# Minibinder design review: a bacterial nucleotide kinase

The target is a bacterial nucleotide kinase.

Target sequence: MVFIITGGVNTGKTTLFERIHKRQGGGGFSLPKIIVNNQFKGYWIKDLNTGEKTEFALIESMDGYLYKMGRFYFLPQGMEFARRIYKKAIETEEKNFFIDEIGPLELEDKGFSHIFRDALTSFENIYVVVRESCLDDVIREFGLNEYKLVRKDGGI

Starting binder sequence: MKKPTDEELLQAFFEALRRIKKYKKEDPKFFAKLLKRVIKYFAPRGLFKNPKVRKEAEKEILKILQ

Nothing here is measured in a lab: the structures and the outcomes are all computed predictions.

## The N-terminal loop and helices 1 and 2

The first mutant combines P4L in the binder's N-terminal loop with A12I in helix 1. Neither original residue has a steady target contact. With both installed, the design is predicted to be a superior binder, and it becomes the best design so far. Both new side chains graze target N145, and I12 also brushes target T121. Such light contacts hardly explain the gain, and neither change can be credited alone.

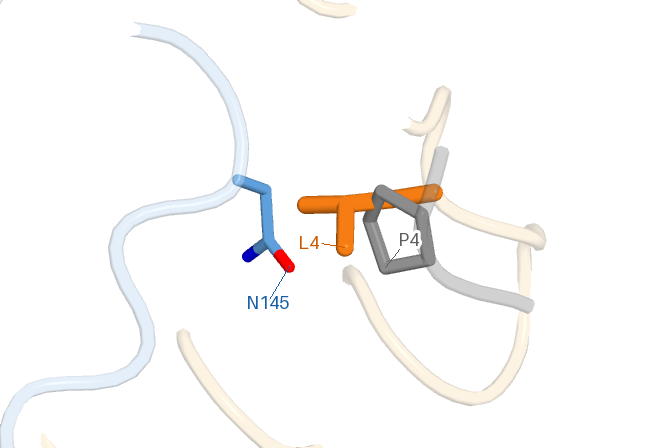
P4L near target N145, with the old side chain gray, the new one orange and the target's residues blue. In every panel, a dashed line is a polar contact in that particular model; the description keeps to bonds found in a majority of the models.

R37N replaces a helix 2 arginine that lies against target I90 and F123 and hydrogen-bonds to the backbone of target E94 and S122. With this change, predicted binding weakens, so the arginine stays. Asparagine engages only target S122, probably because it is too short to span the site.

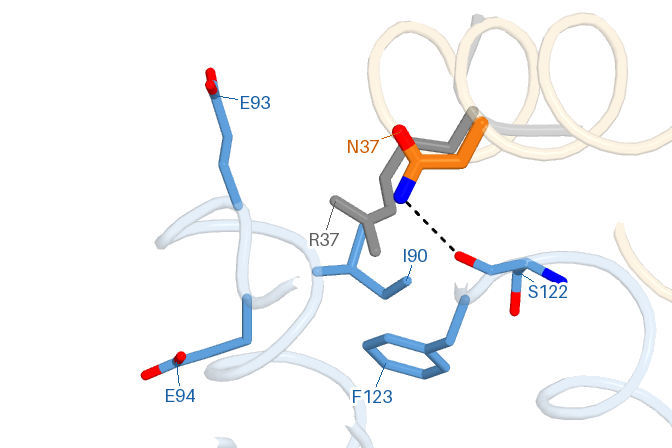
R37N among target I90, E93, E94, S122 and F123.

R19T changes a helix 1 arginine that rests against target R117 despite their like charges. The modeled complex suggests that it greatly loosens binding, and it is dropped. Threonine only skims target D118, so lost reach may outweigh any relief from repulsion.

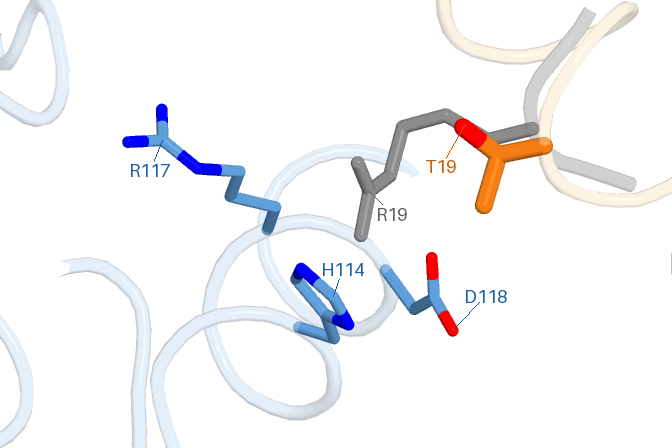
R19T beside target H114, R117 and D118.

R19Q puts a longer neutral side chain at that same spot against target R117. The predicted outcome is a strongly destabilized complex, and binder R19 is retained. Glutamine still leans on target R117, so that contact alone seems insufficient. Both replacements remove a positive charge near target D118, the arginine's salt-bridge partner in the starting design, which may be the shared cost.

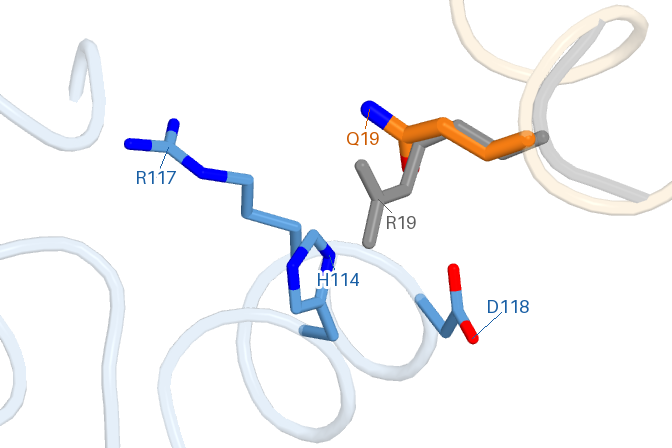
R19Q beside target H114, R117 and D118.

F30M and L34N come together in helix 2, where binder F30 covers target K87, I90 and E91, and binder L34 also meets I90. With these installed, the design is expected to be a far inferior binder, and neither is kept. The mutant cannot be placed reliably on the target. Losing hydrophobic cover over target I90 is a plausible cause, though the two changes cannot be separated.

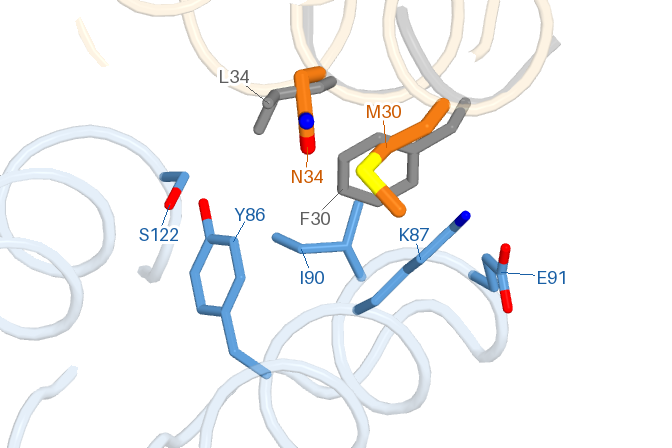
F30M and L34N laid onto the earlier design's pose, near target Y86, K87, I90, E91 and S122.

R37E reverses the charge of the arginine that bridges the backbone of target E94 and S122. Predicted binding weakens sharply, and the change is discarded. No dependable pose emerges, but glutamate cannot donate hydrogen bonds to backbone carbonyls and may be repelled by target E93 and E94.

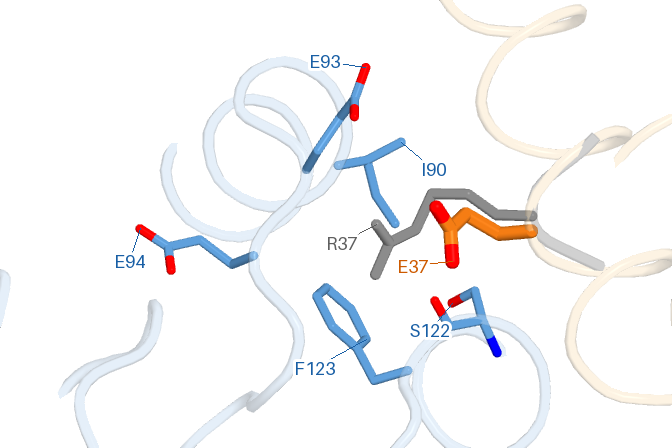
R37E laid onto the earlier design's pose, near target I90, E93, E94, S122 and F123.

## The N-terminal tip and its supporting helices

K2R changes a binder loop lysine that just reaches target N145. The modeled complex suggests essentially no change in binding, and the best design so far stands. Arginine makes the same glancing contact, as might be expected of a conservative swap.

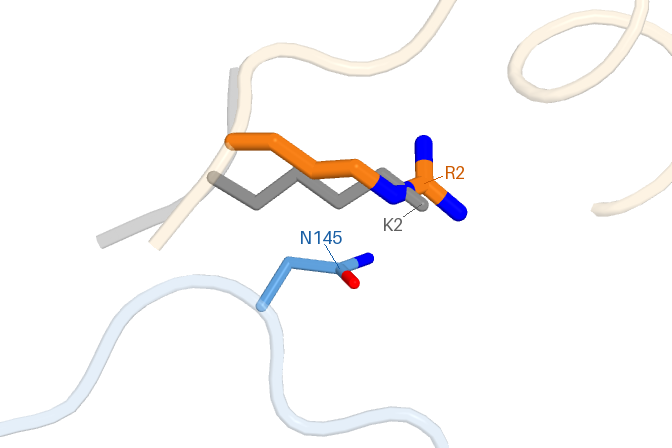
K2R next to target N145.

The next mutant pairs M1R with K33H. Binder M1 rests on target E146, while binder K33 lies across target I90 and E91, hydrogen-bonds to the E91 backbone and forms a salt bridge with target E93. The computed outcome is a less stable complex, so both are set aside. The new arginine contacts target N145 and E146 and bonds to the Y147 backbone, but histidine retains only the packing against target E91. Losses at position 33 may outweigh gains at the tip, although neither change is tested alone.

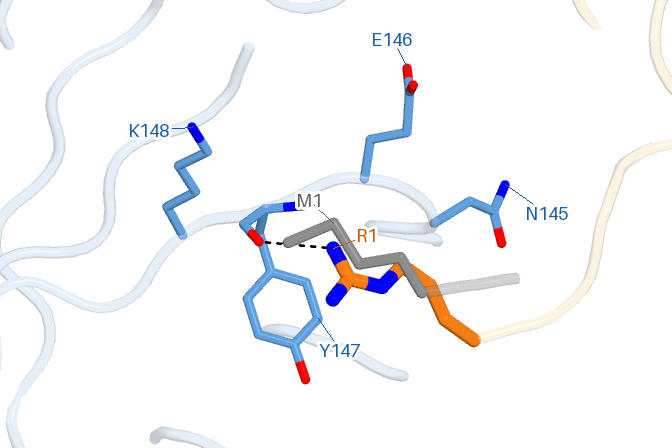
M1R alongside target N145, E146, Y147 and K148.

K2R returns, this time with Y41N. Binder K2 grazes target N145, and Y41 in helix 2 sits against target L120 and T121, bonding to the L120 backbone. With the pair installed, the design is predicted to be a superior binder, and both are carried forward. Binder N41 keeps contact with target T121 and hydrogen-bonds to the target F123 backbone. Binder R45 takes over the bond to target L120, and the backbone of binder R2 bonds to target N145. Since K2R alone is neutral, Y41N probably drives the gain, by itself or in concert with K2R.

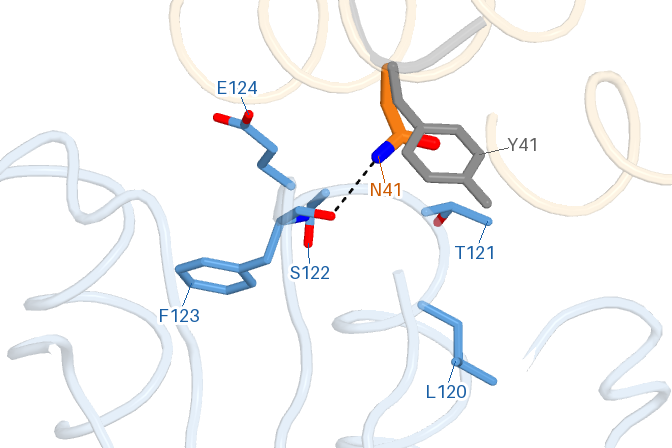
Y41N beside target L120, T121, S122, F123 and E124.

## Contacts around target K87, T121 and S122

I12S and D27Y alter a helix 1 residue that brushes target T121 and a loop aspartate that forms a salt bridge with target K87, near E91. With these changes, predicted binding weakens greatly, and neither is adopted. Serine has no steady contact, and tyrosine only grazes target K87. The lost salt bridge is a likely contributor, though removing the isoleucine may matter too.

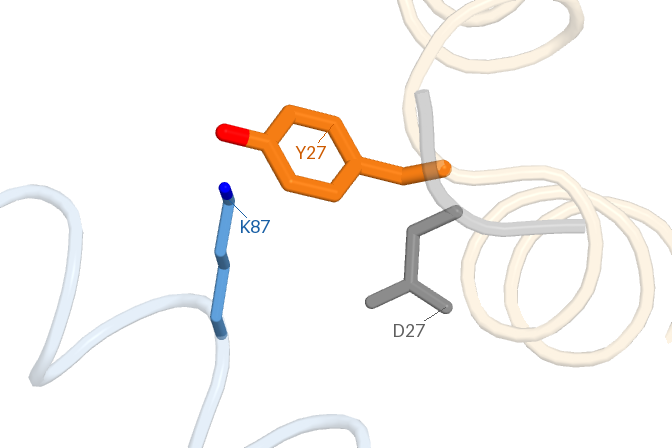
D27Y next to target K87.

A16H and D27E enlarge a helix 1 alanine seated on target T121 and lengthen the acid paired with target K87. The modeled complex suggests looser binding than in the best design so far, which is kept. Histidine still meets target T121 and glutamate preserves the salt bridge, but binder R2 and R19 lose their hydrogen bonds to target N145 and R117, respectively. The extra bulk of either change may shift the fit.

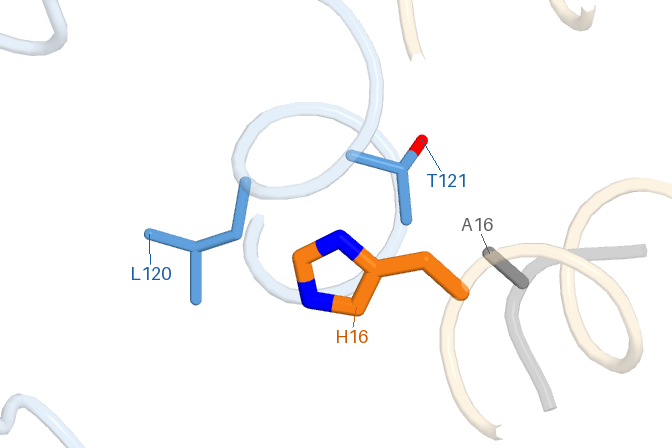
A16H against target L120 and T121.

R37D puts a short acid in place of the arginine spanning target I90, E94, S122 and F123. The predicted outcome is a severely destabilized complex, so the arginine remains. The binding pose is uncertain. Both acids fare worse than asparagine does here, which suggests that negative charge adds a penalty beyond lost reach.

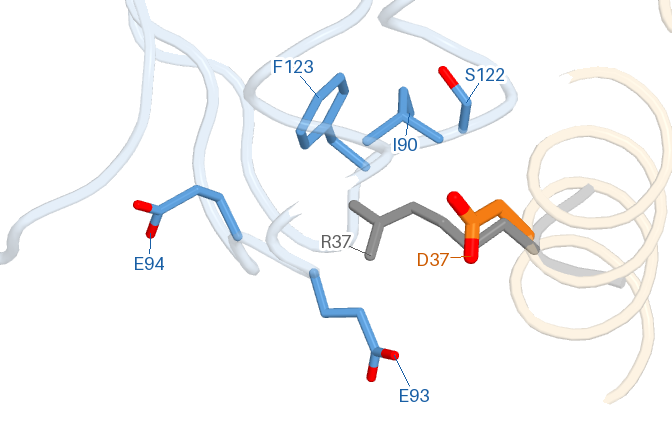
R37D laid onto the earlier design's pose, near target I90, E93, E94, S122 and F123.

## The rim of the interface

M1N replaces the binder's first residue, which now lies along target N145, E146 and Y147. With it installed, the design is expected to be a superior binder, and it becomes the best design so far. Asparagine gives up that packing for a hydrogen bond to the target Y147 backbone, which may suit this polar edge. Arginine makes such a bond too in the less favorable M1R and K33H mutant, where K33H may mask a benefit.

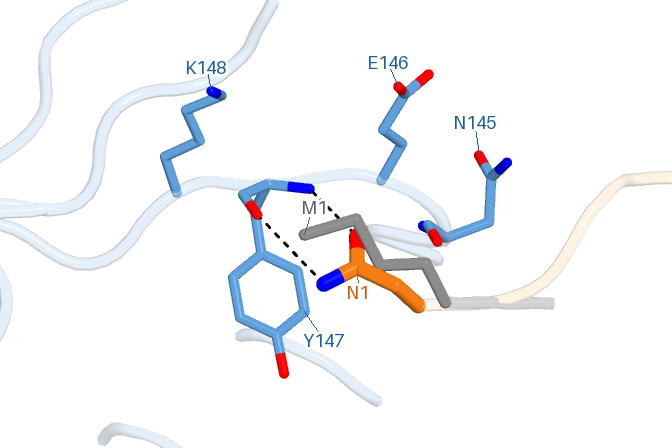
M1N alongside target N145, E146, Y147 and K148.

A32L and P44K change two helix 2 residues without steady target contacts. With both, predicted binding holds about steady, and they are not carried forward. Binder K44 gains a salt bridge with target E124, while binder R2 loses its bond to target N145 and other contacts shift. These effects may cancel, and exposed salt bridges often contribute little.

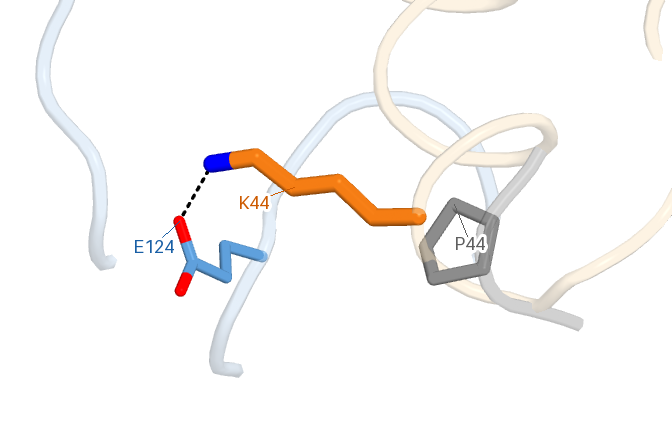
P44K next to target E124.

E15D in helix 1 and I64V in helix 3 shorten two binder side chains that have no lasting contact with the target. The modeled complex suggests that binding is about unchanged, and the best design so far stands. Neither new residue engages the target, which probably explains the result.

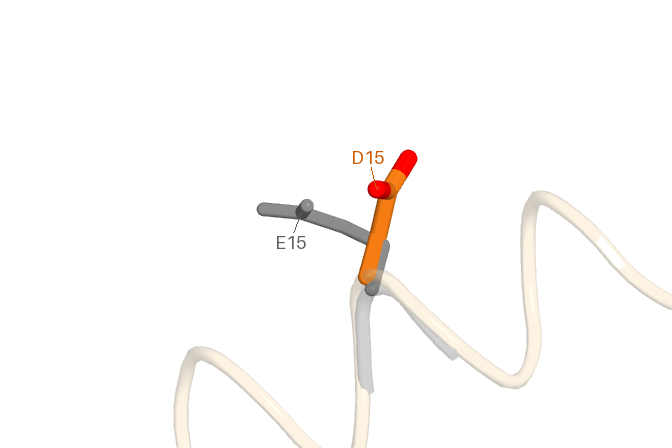
E15D, with no target residue close enough to be drawn.

## The binding face of helix 2

F30R and N41S replace the ring over target K87, I90 and E91 and the asparagine that touches target T121 and bonds to the F123 backbone. The computed outcome is a much less stable complex, and both are dropped. With no trustworthy pose, the cause is uncertain. Arginine may be repelled by target K87 and cover I90 poorly, while serine may fall short of the target backbone.

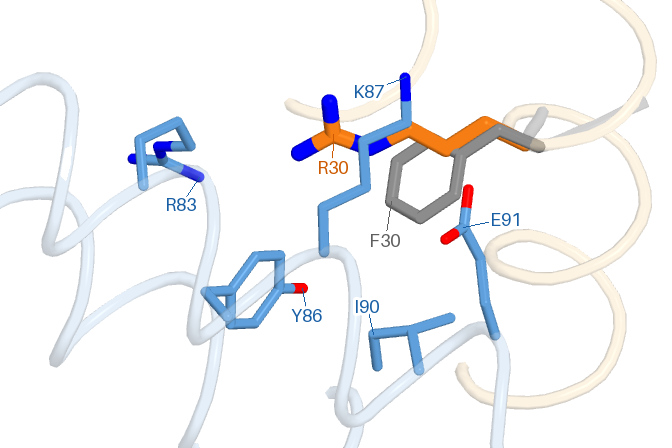
F30R laid onto the earlier design's pose, near target R83, Y86, K87, I90 and E91.

R37V and V38N replace the arginine linking target I90, E94, S122 and F123 and a neighboring valine that skims target T121 and S122. With these installed, the design is predicted to be an inferior binder, and neither is kept. Binder V37 touches only target S122, while binder N38 sits against target T121 and hydrogen-bonds to it. The new bond apparently cannot make up for the arginine's network.

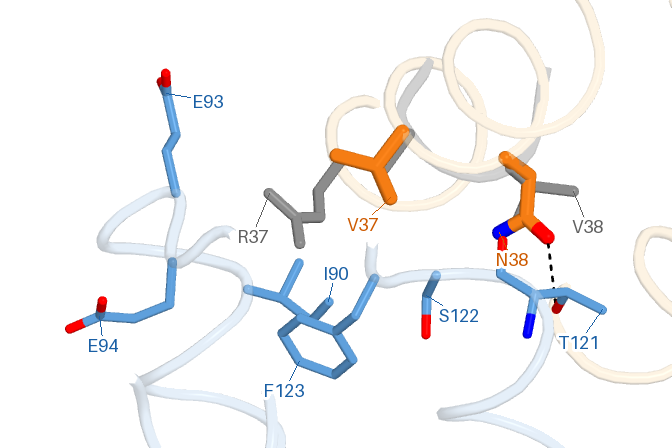
R37V and V38N among target I90, E93, E94, T121, S122 and F123.

## The interface as a whole

The best design overall carries M1N, K2R, P4L, A12I and Y41N. It is predicted to bind far better than the starting design, and its interface is modeled with confidence.

Final binder sequence: NRKLTDEELLQIFFEALRRIKKYKKEDPKFFAKLLKRVIKNFAPRGLFKNPKVRKEAEKEILKILQ

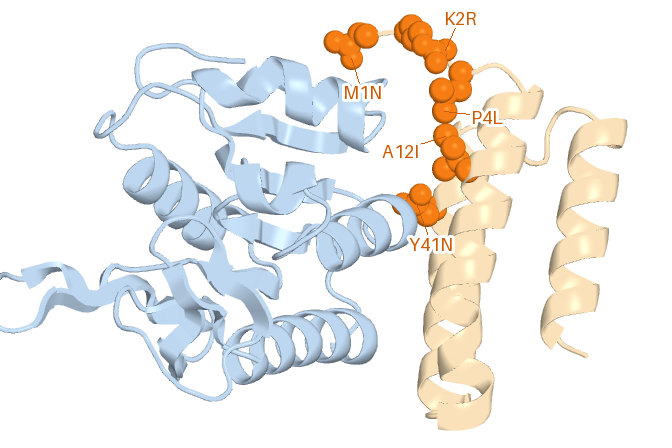
The whole final complex, with the target pale blue, the binder pale orange and the side chains that differ from the start as orange spheres.

The predictions favor a binder that covers target I90 and T121 and offers hydrogen bonds to the nearby target backbone. The clearest preferences are for arginine at binder position 37, reaching the backbone of target E94 and S122, and at position 19, beside target R117 and D118. Paired changes give less direct support for hydrophobic binder F30 and L34 over target I90, a lysine at 33 near target E93, an acid at 27 facing target K87, and a small residue at 16 against target T121. Asparagine is favored at binder position 1 and, alongside R2, at 41, each bonding to the target backbone. Binder L4 and I12 help as a pair, for unclear reasons.

The predictions argue against shorter, neutral side chains at binder positions 19 and 37, especially against an acid at 37, and more tentatively against polar replacements at 30 and 34. They favor keeping these central contacts intact while refining the N-terminal loop and the far end of helix 2.